Engineer: The target is a putative phosphonate metabolism protein from Paracoccus.

Target sequence: MDAYRRFAIYYTPPPGEFADFGASWLGWDPRSVRAVAQPEISGLDPGRITQAPRKYGFHATLKAPFRLHPDRRAEGLEAAVRAVAGRLSPVTLSGLKLSRIGSFLALTPQGDPAALNRLAGEIVTGLDDWRAPLSDAEIARRRPESLSAMQRRYLDKWGYPYVLDEFRFHMTLTGPLDASDAQTVRAALVPRLALLPEPFVIDAISLVGEAGDGRFHLIRRIAL

Starting minibinder: SELEELVDLALDADKRDEFIEKLNNASPELVSELLDYMLEHPEEFFGIEPLDISQIFGAISEMAEKTPENKAKMKELIRKYNEYMEKN

Co-folded model of the target and the binder:
Amino acid sequence: MDAYRRFAIYYTPPPGEFADFGASWLGWDPRSVRAVAQPEISGLDPGRITQAPRKYGFHATLKAPFRLHPDRRAEGLEAAVRAVAGRLSPVTLSGLKLSRIGSFLALTPQGDPAALNRLAGEIVTGLDDWRAPLSDAEIARRRPESLSAMQRRYLDKWGYPYVLDEFRFHMTLTGPLDASDAQTVRAALVPRLALLPEPFVIDAISLVGEAGDGRFHLIRRIAL
Amino acid sequence: SELEELVDLALDADKRDEFIEKLNNASPELVSELLDYMLEHPEEFFGIEPLDISQIFGAISEMAEKTPENKAKMKELIRKYNEYMEKN
């Protein structure tokens, strides 16, 4: 059995064209655990512009990667995720849109995200007993002195600063880009936006694992 | 100095809106000074959480587009950041 360094709970698309687009665009498919050929982008290197998100695969974070609590066994984690999923309902939004979040491009929700935010919050809090406390090195790497006061509190309490009312659902498509490169990449993405789901439905959550090489693998997609 | 104030604002996540407002009013020369500082002191910035550094980079990049020199500096800053992230 492969030993995973960390686990996370992601939204991942169901099998189909949307999932295949994401795997090809990023160059990594956590479903099949393989690299995927990327499209050409005139004047840019797709490998470089997607390097930052690639290891995660095409996803949105619901619960950020965590080390398993030392008192827990990995064999029990899937059942715990199913128990949390059983207390949740599917979320329907009107769609997804291509957005620039600071320096990177991502897909973000169209419509009122309140139910989606509650879903993510329930997953974070409902599985917190499975998370190991952060080590001093892990805390230092997150540079708590540069976080807002609320983000720092959340880092201490939940192991990640962008949770609860700091949570923002997004599906990352690129690493940092300057404004002109962002415009070029946006233009390359426009023809592919026909693949975006309308409506956007979250009817499953995905248990994923970080392998020794830092690449994430889909362990199980769990229905809500 | 204006540069020191701008750097202090960039490093404080609670003051992101103030940083963006001050940066949007900055001259191309001040933007150039900020980019030079960040290129010379990557250790002060590159460890910042990705969502926070993304806001900083996005705001600077919008201003840097105004001159070819600052645009080139911004591209170099992003290149150095990606090297840092690849190793860390």
């Amino acid at each position: 059995m492969d030993a995973y360094r960390r686990f996370a709970i992601y939204y991942t698309p169901p099998p189909g064209e949307f999932a295949d687009f994401g795997a090809s665009w990023l160059g990594w498919d956590p479903r099949s655990v393989r690299a995927v050929a990327q499209p050409e982008i005139s004047g840019l290197d797709p490998g470089r512009i997607t390097q930052a998100p690639r290891k995660y695969g095409f996803h949105a974070t619901l619960k950020a990667p965590f080390r398993l609590h030392p008192d827990r066994r990995a064999e029990g984690l899937e059942a715990a995720v199913r128990a949390v999923a059983g207390r949740l309902s599917p979320v329907t939004l009107s769609g997804l849109k291509l957005s620039r979040i600071g320096s990177f491009l991502a897909l973000t929700p169209q419509g009122d995200p309140a139910a989606l935010n509650r879903l993510a919050g329930e997953i974070v809090t409902g599985l917190d007993d499975w998370r190991a406390p952060l080590s001093d090195a892990e805390i230092a790497r997150r540079r708590p002195e540069s976080l807002s006061a609320m983000q720092r509190r959340y880092l201490d309490k939940w192991g990640y600063p962008y949770v609860l009312d700091e949570f923002r659902f997004h599906m990352t498509l690129t690493g940092p880009l300057d404004a002109s490169d962002a415009q070029t990449v946006r233009a390359a993405l426009v023809p592919r936006l026909a693949l975006l789901p309308e409506p956007f439905v979250i009817d499953a959550i995905s248990l994923v694992g970080e392998a020794g090489d830092g690449r994430f693998h889909l362990i199980r997609r769990i229905a809500l | 100095s204006e540069l020191e104030e701008l750097v202090d604002l960039a490093l404080d996540a609670d003051k992101r809106d103030e940083f963006i407002e001050k940066l949007n009013n900055a001259s191309p020369e001040l933007v150039s000074e900020l980019l030079d500082y960040m290129l010379e002191h990557p250790e002060e910035f590159f460890g910042i959480e990705p969502l926070d550094i993304s806001q900083i980079f996005g705001a600077i990049s919008e201003m840097a587009e105004k001159t070819p020199e600052n645009k080139a500096k911004m591209k170099e800053l992003i290149r150095k950041y990606n090297e840092y992230m690849e190793k860390n």

Analyst: All structures and binding outcomes here are predictions, untested by experiment.

Engineer: The first round is E43I/E49R, at two loop positions in the binder. What happens?

Analyst: Computed binding goes down sharply, and the starting design remains the template. Binder E49 originally forms a salt bridge with target R142 and rests against P161 and Y162, while binder E43 only grazes target R143. The variant cannot be placed reliably. Arginine facing R142 could be repelled, but this round cannot separate the swaps.

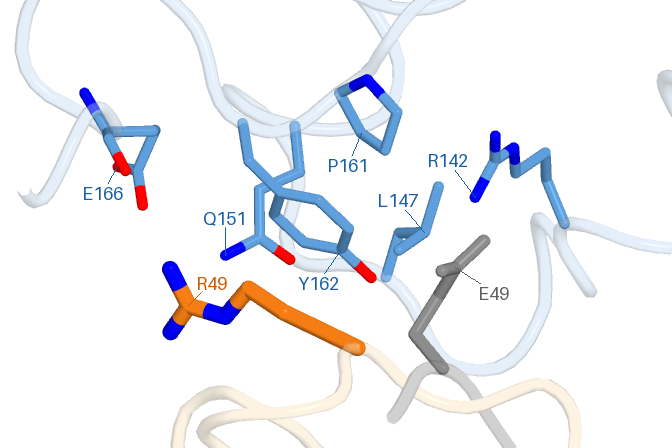
E49R is shown with the old side chain gray, the new one orange and target residues blue, including R142, P161 and Y162. The close-ups each come from a single predicted structure, whose polar contacts are dashed; the text follows the consensus of the predictions, so the two can differ.

Engineer: What about E43D alone?

Analyst: The predicted effect is neutral, so the template stays. Aspartate keeps the negative charge on a shorter side chain and, like glutamate, hardly reaches target R143. That difference in length seems unimportant here.

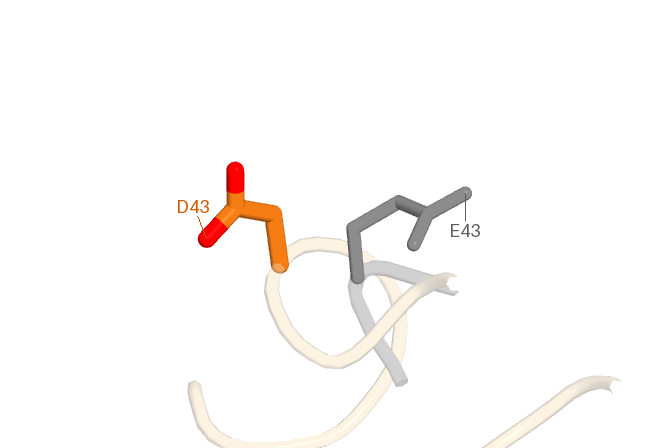
E43D is shown on the binder, with no target residue near enough to draw.

Engineer: How does A13R, in another binder loop, fare?

Analyst: Computed binding is about unchanged, and alanine stays. It touches target L147 and S148, whereas arginine keeps only L147. Contacts appear elsewhere, including a backbone hydrogen bond from binder M85 to target K55, without a net benefit. There is apparently room for a long side chain at 13.

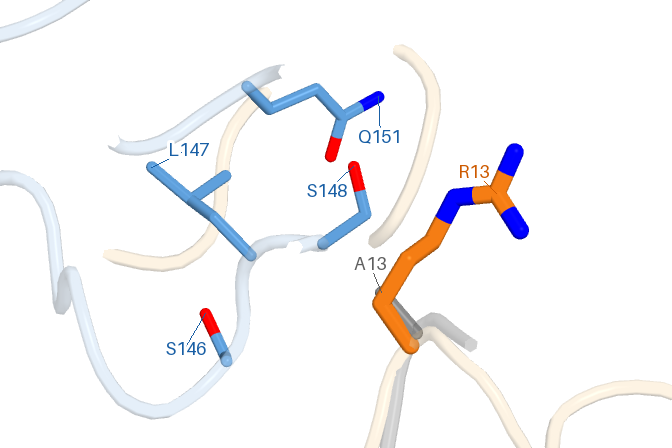
A13R is shown beside target S146, L147, S148 and Q151.

Engineer: Next is L11R/K71Y, in binder helices 1 and 5.

Analyst: The predicted effect is strongly negative, and both swaps are dropped. In the template, L11 skims target E145 and S146, and binder K71 hydrogen-bonds to target S180. The variant has no dependable bound arrangement, so its contacts cannot tell us which swap does the damage.

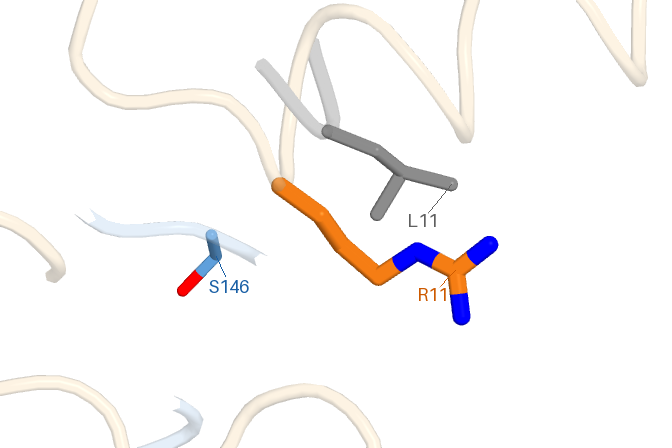
L11R is shown near target S146.

Engineer: And S61Q, in binder helix 4?

Analyst: Computed binding falls a long way, so serine stays. It sits against target D178 and hydrogen-bonds to the backbone of A179. With glutamine, the binder's placement becomes uncertain. Both residues are polar, which suggests that length is the trouble: a short hydroxyl side chain can reach a nearby backbone without crowding it.

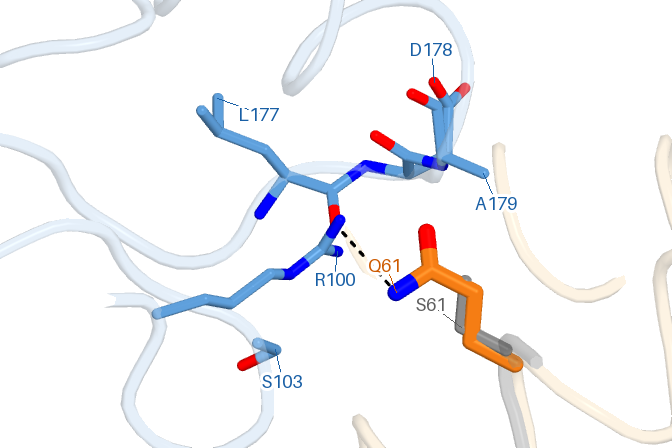
S61Q is shown among target R100, S103, L177, D178 and A179.

Engineer: What does E62R do, one position along?

Analyst: Its predicted effect is negative, and it is discarded. Binder E62 forms a salt bridge with target R100, while arginine finds no lasting partner. Binder S61 also loses its hydrogen bond to target A179. New contacts near the binder's C-terminus apparently cannot make up for reversing a complementary charge.

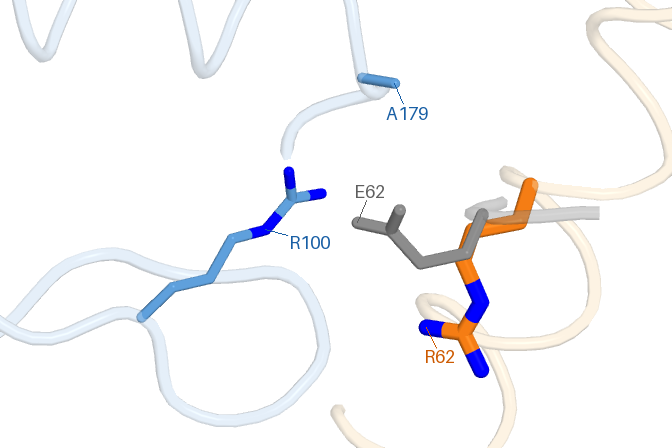
E62R is shown with target R100 and A179.

Engineer: How about D14H/S54L, in a binder loop and helix 4?

Analyst: Computed binding drops steeply, and neither is kept. Binder D14 touches target S148 and hydrogen-bonds to the A149 backbone. Binder S54 hydrogen-bonds to target I101 and S103 and lies against F104. No trustworthy complex emerges after the swaps. Replacing a snug hydroxyl with a bulky hydrocarbon is a plausible cause, but D14H may contribute.

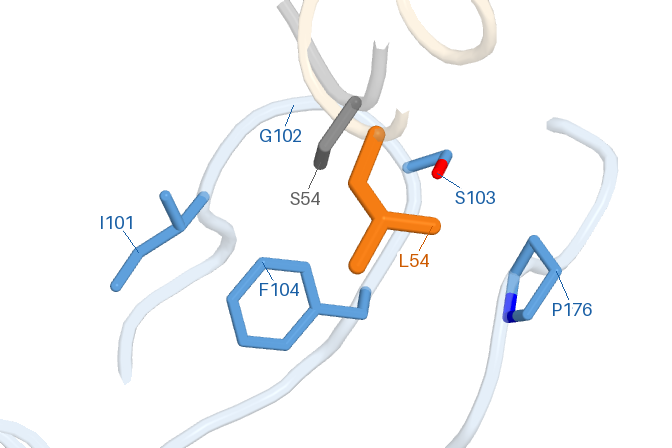
S54L is shown beside target I101, G102, S103, F104 and P176.

Engineer: What comes of K75V, in binder helix 5?

Analyst: There is essentially no predicted effect, and the template keeps lysine. K75 forms salt bridges with target D178 and D181, while valine only brushes D178. The contacts don't explain why that loss costs so little, though exposed salt bridges often contribute modestly because water competes for the charges.

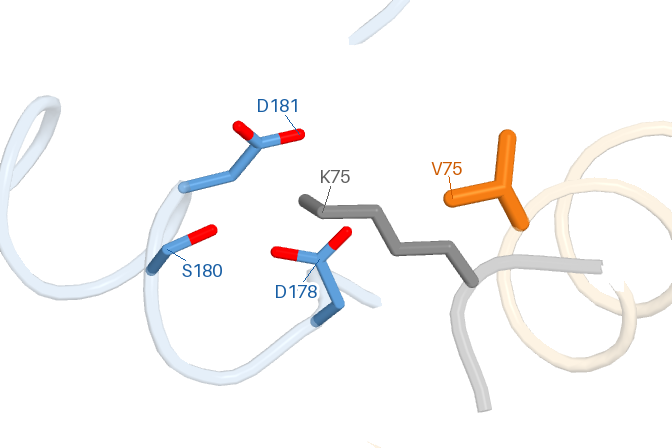
K75V is shown with target D178, S180 and D181.

Engineer: And L11M/R79K, in binder helices 1 and 5?

Analyst: Computed binding holds about level, so the template is unchanged. Before and after, binder position 11 makes only glancing contact with target E145 and S146, as does binder position 79 with target R48. Both swaps preserve side-chain character at the fringe of the interface, which probably explains the tolerance.

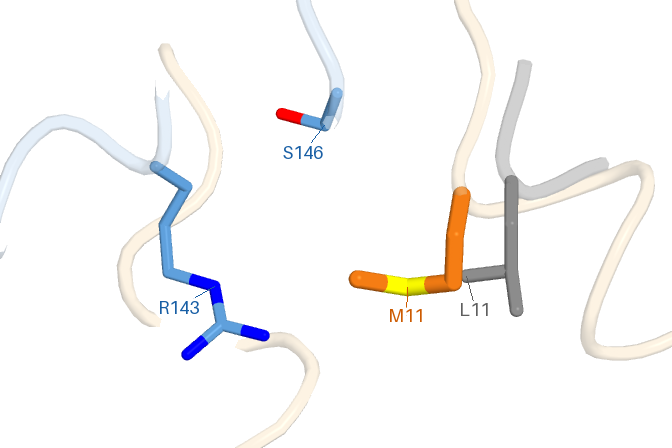
L11M is shown near target R143 and S146.

Engineer: Next comes I48L/P50W, where a binder loop leads into helix 4.

Analyst: Computed binding goes up, and this becomes the template. Binder L48 settles against target R143, which isoleucine scarcely reached. Proline at 50 had no consistent partner, but tryptophan lies against target I101, Y162 and H170. Nearby contacts shift: binder L11 gains a backbone hydrogen bond to target S146, while binder L51 leaves target F104. The broad indole ring plausibly helps by covering nonpolar surface, although this round alone cannot divide the credit.

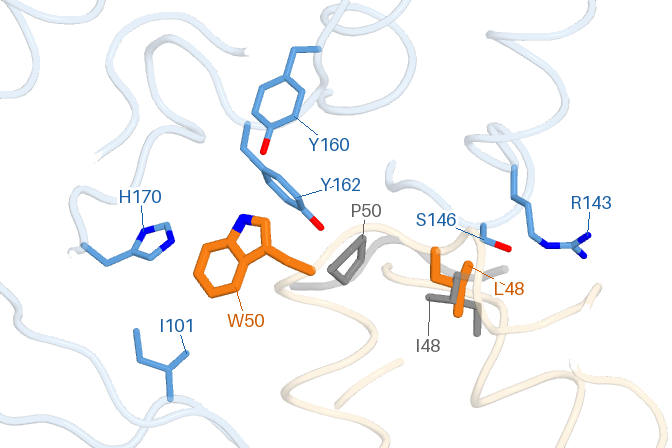
P50W and I48L are shown with target residues including I101, R143, Y162 and H170.

Engineer: On that template, what does the loop swap A13P do?

Analyst: The predicted effect is heavily negative, so alanine stays. Binder A13 now shares a backbone-to-backbone hydrogen bond with target S146. Proline touches S146 and L147 but loses that bond. Since arginine was tolerated earlier, the likely problem is proline's missing amide hydrogen or its restricted backbone.

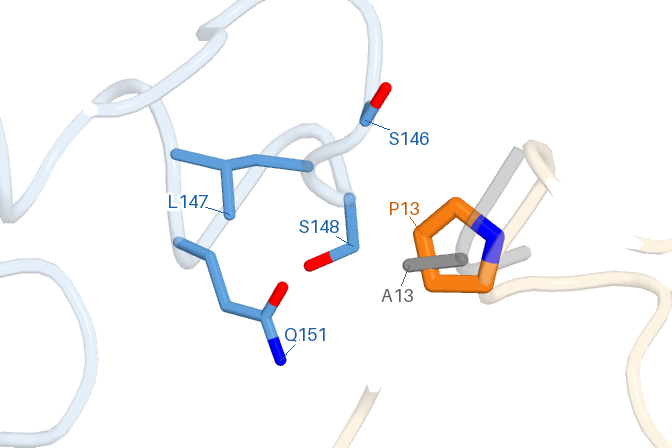
A13P is shown beside target S146, L147, S148 and Q151.

Engineer: What about K71E, in binder helix 5?

Analyst: It lowers computed binding and is not kept. Lysine's hydrogen bond to target S180 gives way to a carboxylate close to target D178, and binder S61 loses its contact with D178 too. Repulsion from this acidic part of the target is a reasonable explanation.

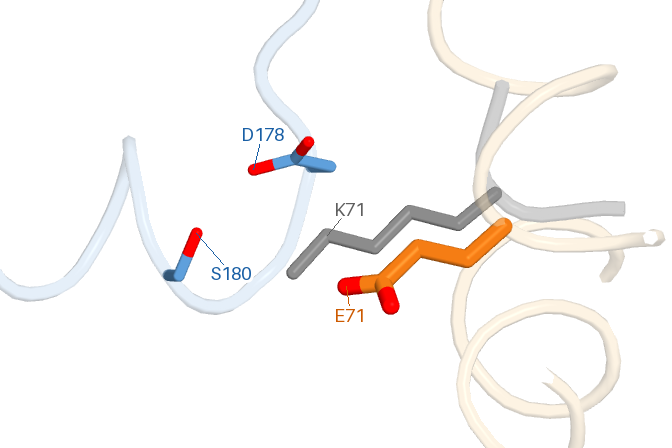
K71E is shown with target D178 and S180.

Engineer: Back in helix 4, how does S61K fare?

Analyst: Computed binding goes far down, and serine stays. Lysine touches target S103 and D178 and hydrogen-bonds to the L177 backbone, but it gives up the A179 bond and brings positive charge near target R100. Uncharged glutamine also did badly, so excess length is probably the shared problem, with repulsion perhaps adding to it here.

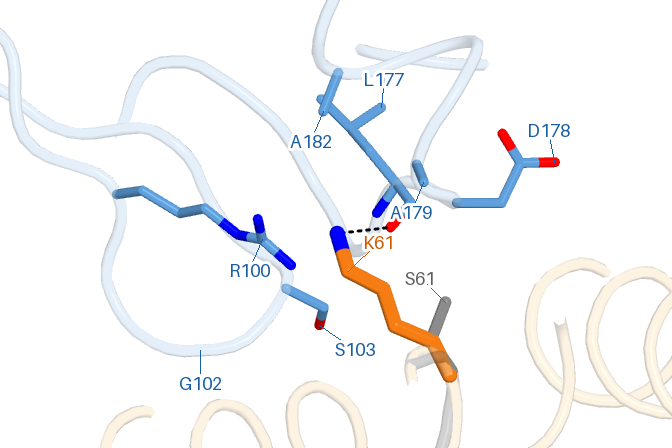
S61K is shown among target residues including R100, S103, L177, D178 and A179.

Engineer: And W50M, at the start of that helix?

Analyst: The predicted effect is negative, so tryptophan remains. Its contacts with target I101, Y162 and H170 are replaced by methionine's faint ones with A52, F104 and T172, although binder L51 picks up target F104 and H170. This swap isolates position 50 and suggests that a flexible hydrophobic chain cannot cover the surface as well as the large ring.

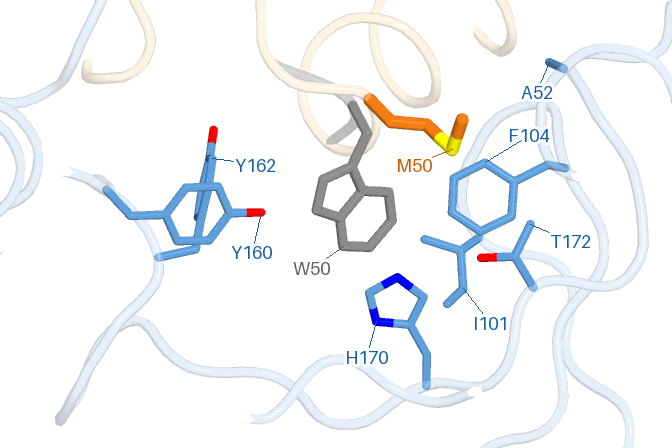
W50M is shown with target residues including A52, I101, F104, Y162 and H170.

Engineer: What happens with M85Y, near the end of binder helix 5?

Analyst: The predicted effect is positive, and Y85 joins the template. It keeps methionine's contact with target A52 and the backbone hydrogen bond to K55, while also leaning against K55 and Y56 and hydrogen-bonding to Y56. A ring with a polar tip seems to suit this mixed surface. Binder W50 also trades target I101 and H170 for A52, F104 and G175, so some of the benefit may be indirect.

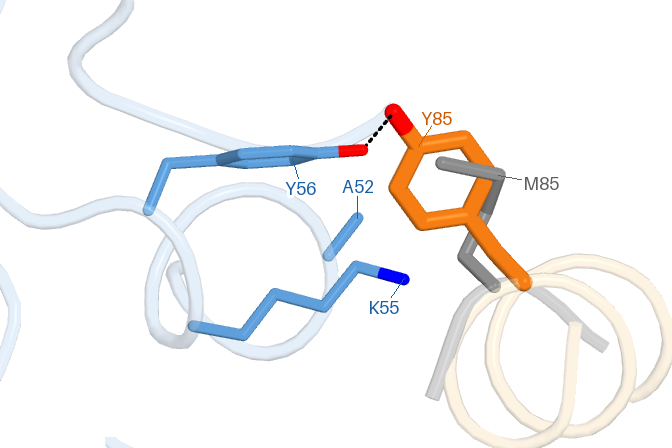
M85Y is shown beside target A52, K55 and Y56.

Engineer: How does the binder loop take D14F?

Analyst: Computed binding plunges, and aspartate stays. Both side chains touch target S148. Elsewhere, binder L51 loses target Y162, while binder D52 and S54 gain hydrogen bonds. These contacts don't account for so large a decline. The position may prefer a small polar or acidic residue, which would also fit the round containing D14H.

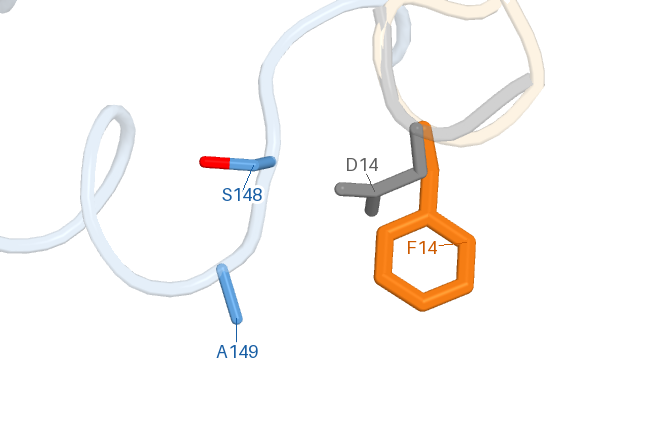
D14F is shown with target S148 and A149.

Engineer: What about N82E, in binder helix 5?

Analyst: Computed binding rises, and the swap enters the template. Asparagine rested against target Q51; glutamate lies along target R48 and forms a salt bridge with it. That pairing plausibly drives the gain and may offset the positive charge of binder R79, now also close to R48. Binder D14 gains a hydrogen bond to target A149, while binder Y85 loses its packing against target Y56 and binder E86 its bond to target Q51.

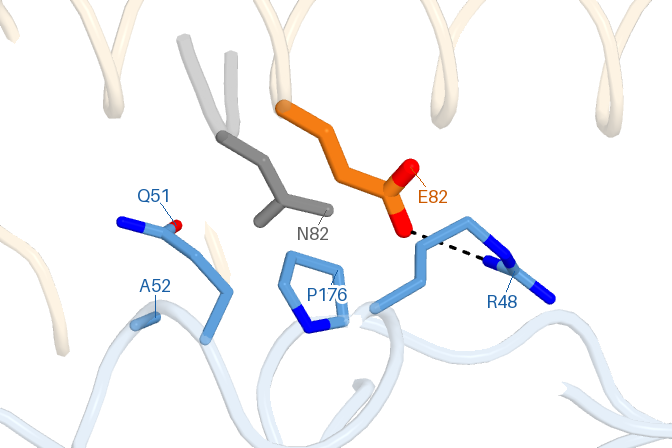
N82E is shown among target R48, Q51, A52 and P176.

Engineer: And K71S/M74Y, earlier in the same helix?

Analyst: The pair has a large negative predicted effect and is dropped. Binder K71 only just reaches target S180 in this template, and serine makes no persistent contact. Tyrosine at 74 presses against target D178, which methionine merely grazed. Meanwhile, binder S61 loses its hydrogen bond to target A179, and binder E62 its salt bridge with target R100. The ring may push helix 4 away, but neither swap is tested alone.

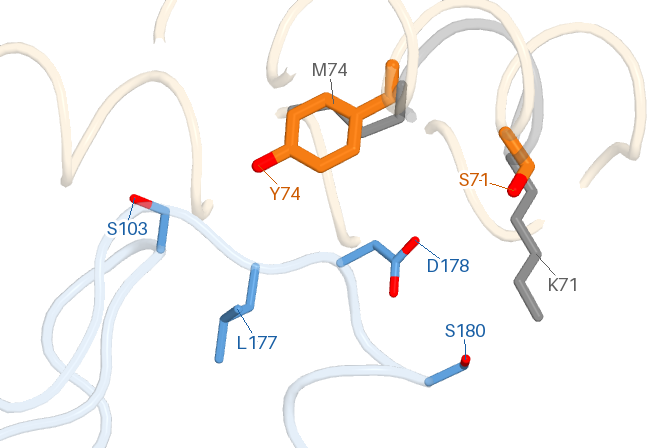
M74Y and K71S are shown with target S103, L177, D178 and S180.

Engineer: Which design comes out best overall?

Analyst: The one carrying I48L/P50W/N82E/M85Y. Its computed binding is far better than the starting design's, and its interface is predicted with confidence.

Final sequence: SELEELVDLALDADKRDEFIEKLNNASPELVSELLDYMLEHPEEFFGLEWLDISQIFGAISEMAEKTPENKAKMKELIRKYEEYYEKN

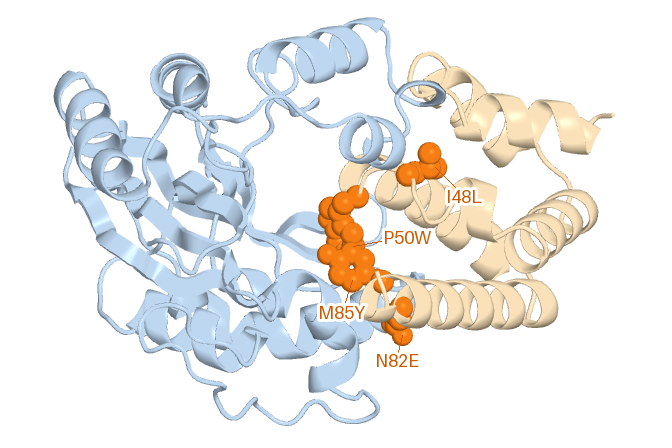
The whole final complex is shown with the target pale blue, the binder pale orange and the side chains changed by I48L/P50W/N82E/M85Y as orange spheres.

Engineer: So what does this target want from a binder?

Analyst: The predictions favor a large aromatic at binder position 50, where tryptophan ends up against target A52, F104, G175 and P176. They also favor tyrosine at 85, though its clear contact in the final model is with target A52 alone. Binder L51 covers target F104 and Y162, and binder F57, I78 and Y81 gather around target P176, but no round tests those positions.

Around that core, the predictions favor glutamates at binder 62 and 82, facing target R100 and R48, a small serine at binder 61, and aspartate over phenylalanine at 14. Binder E49, opposite target R142, and binder S54, beside target S103, also look worth keeping, though they were changed only in paired swaps. Binder K75 appears replaceable despite its salt bridges, and conservative swaps at 11, 43 and 79 matter little.

On the binder, the predictions argue against proline at 13, long side chains at 61, positive charge at 62 and negative charge at 71. Added bulk at 54 or 74 also deserves caution, although its effect cannot be separated from the accompanying swaps.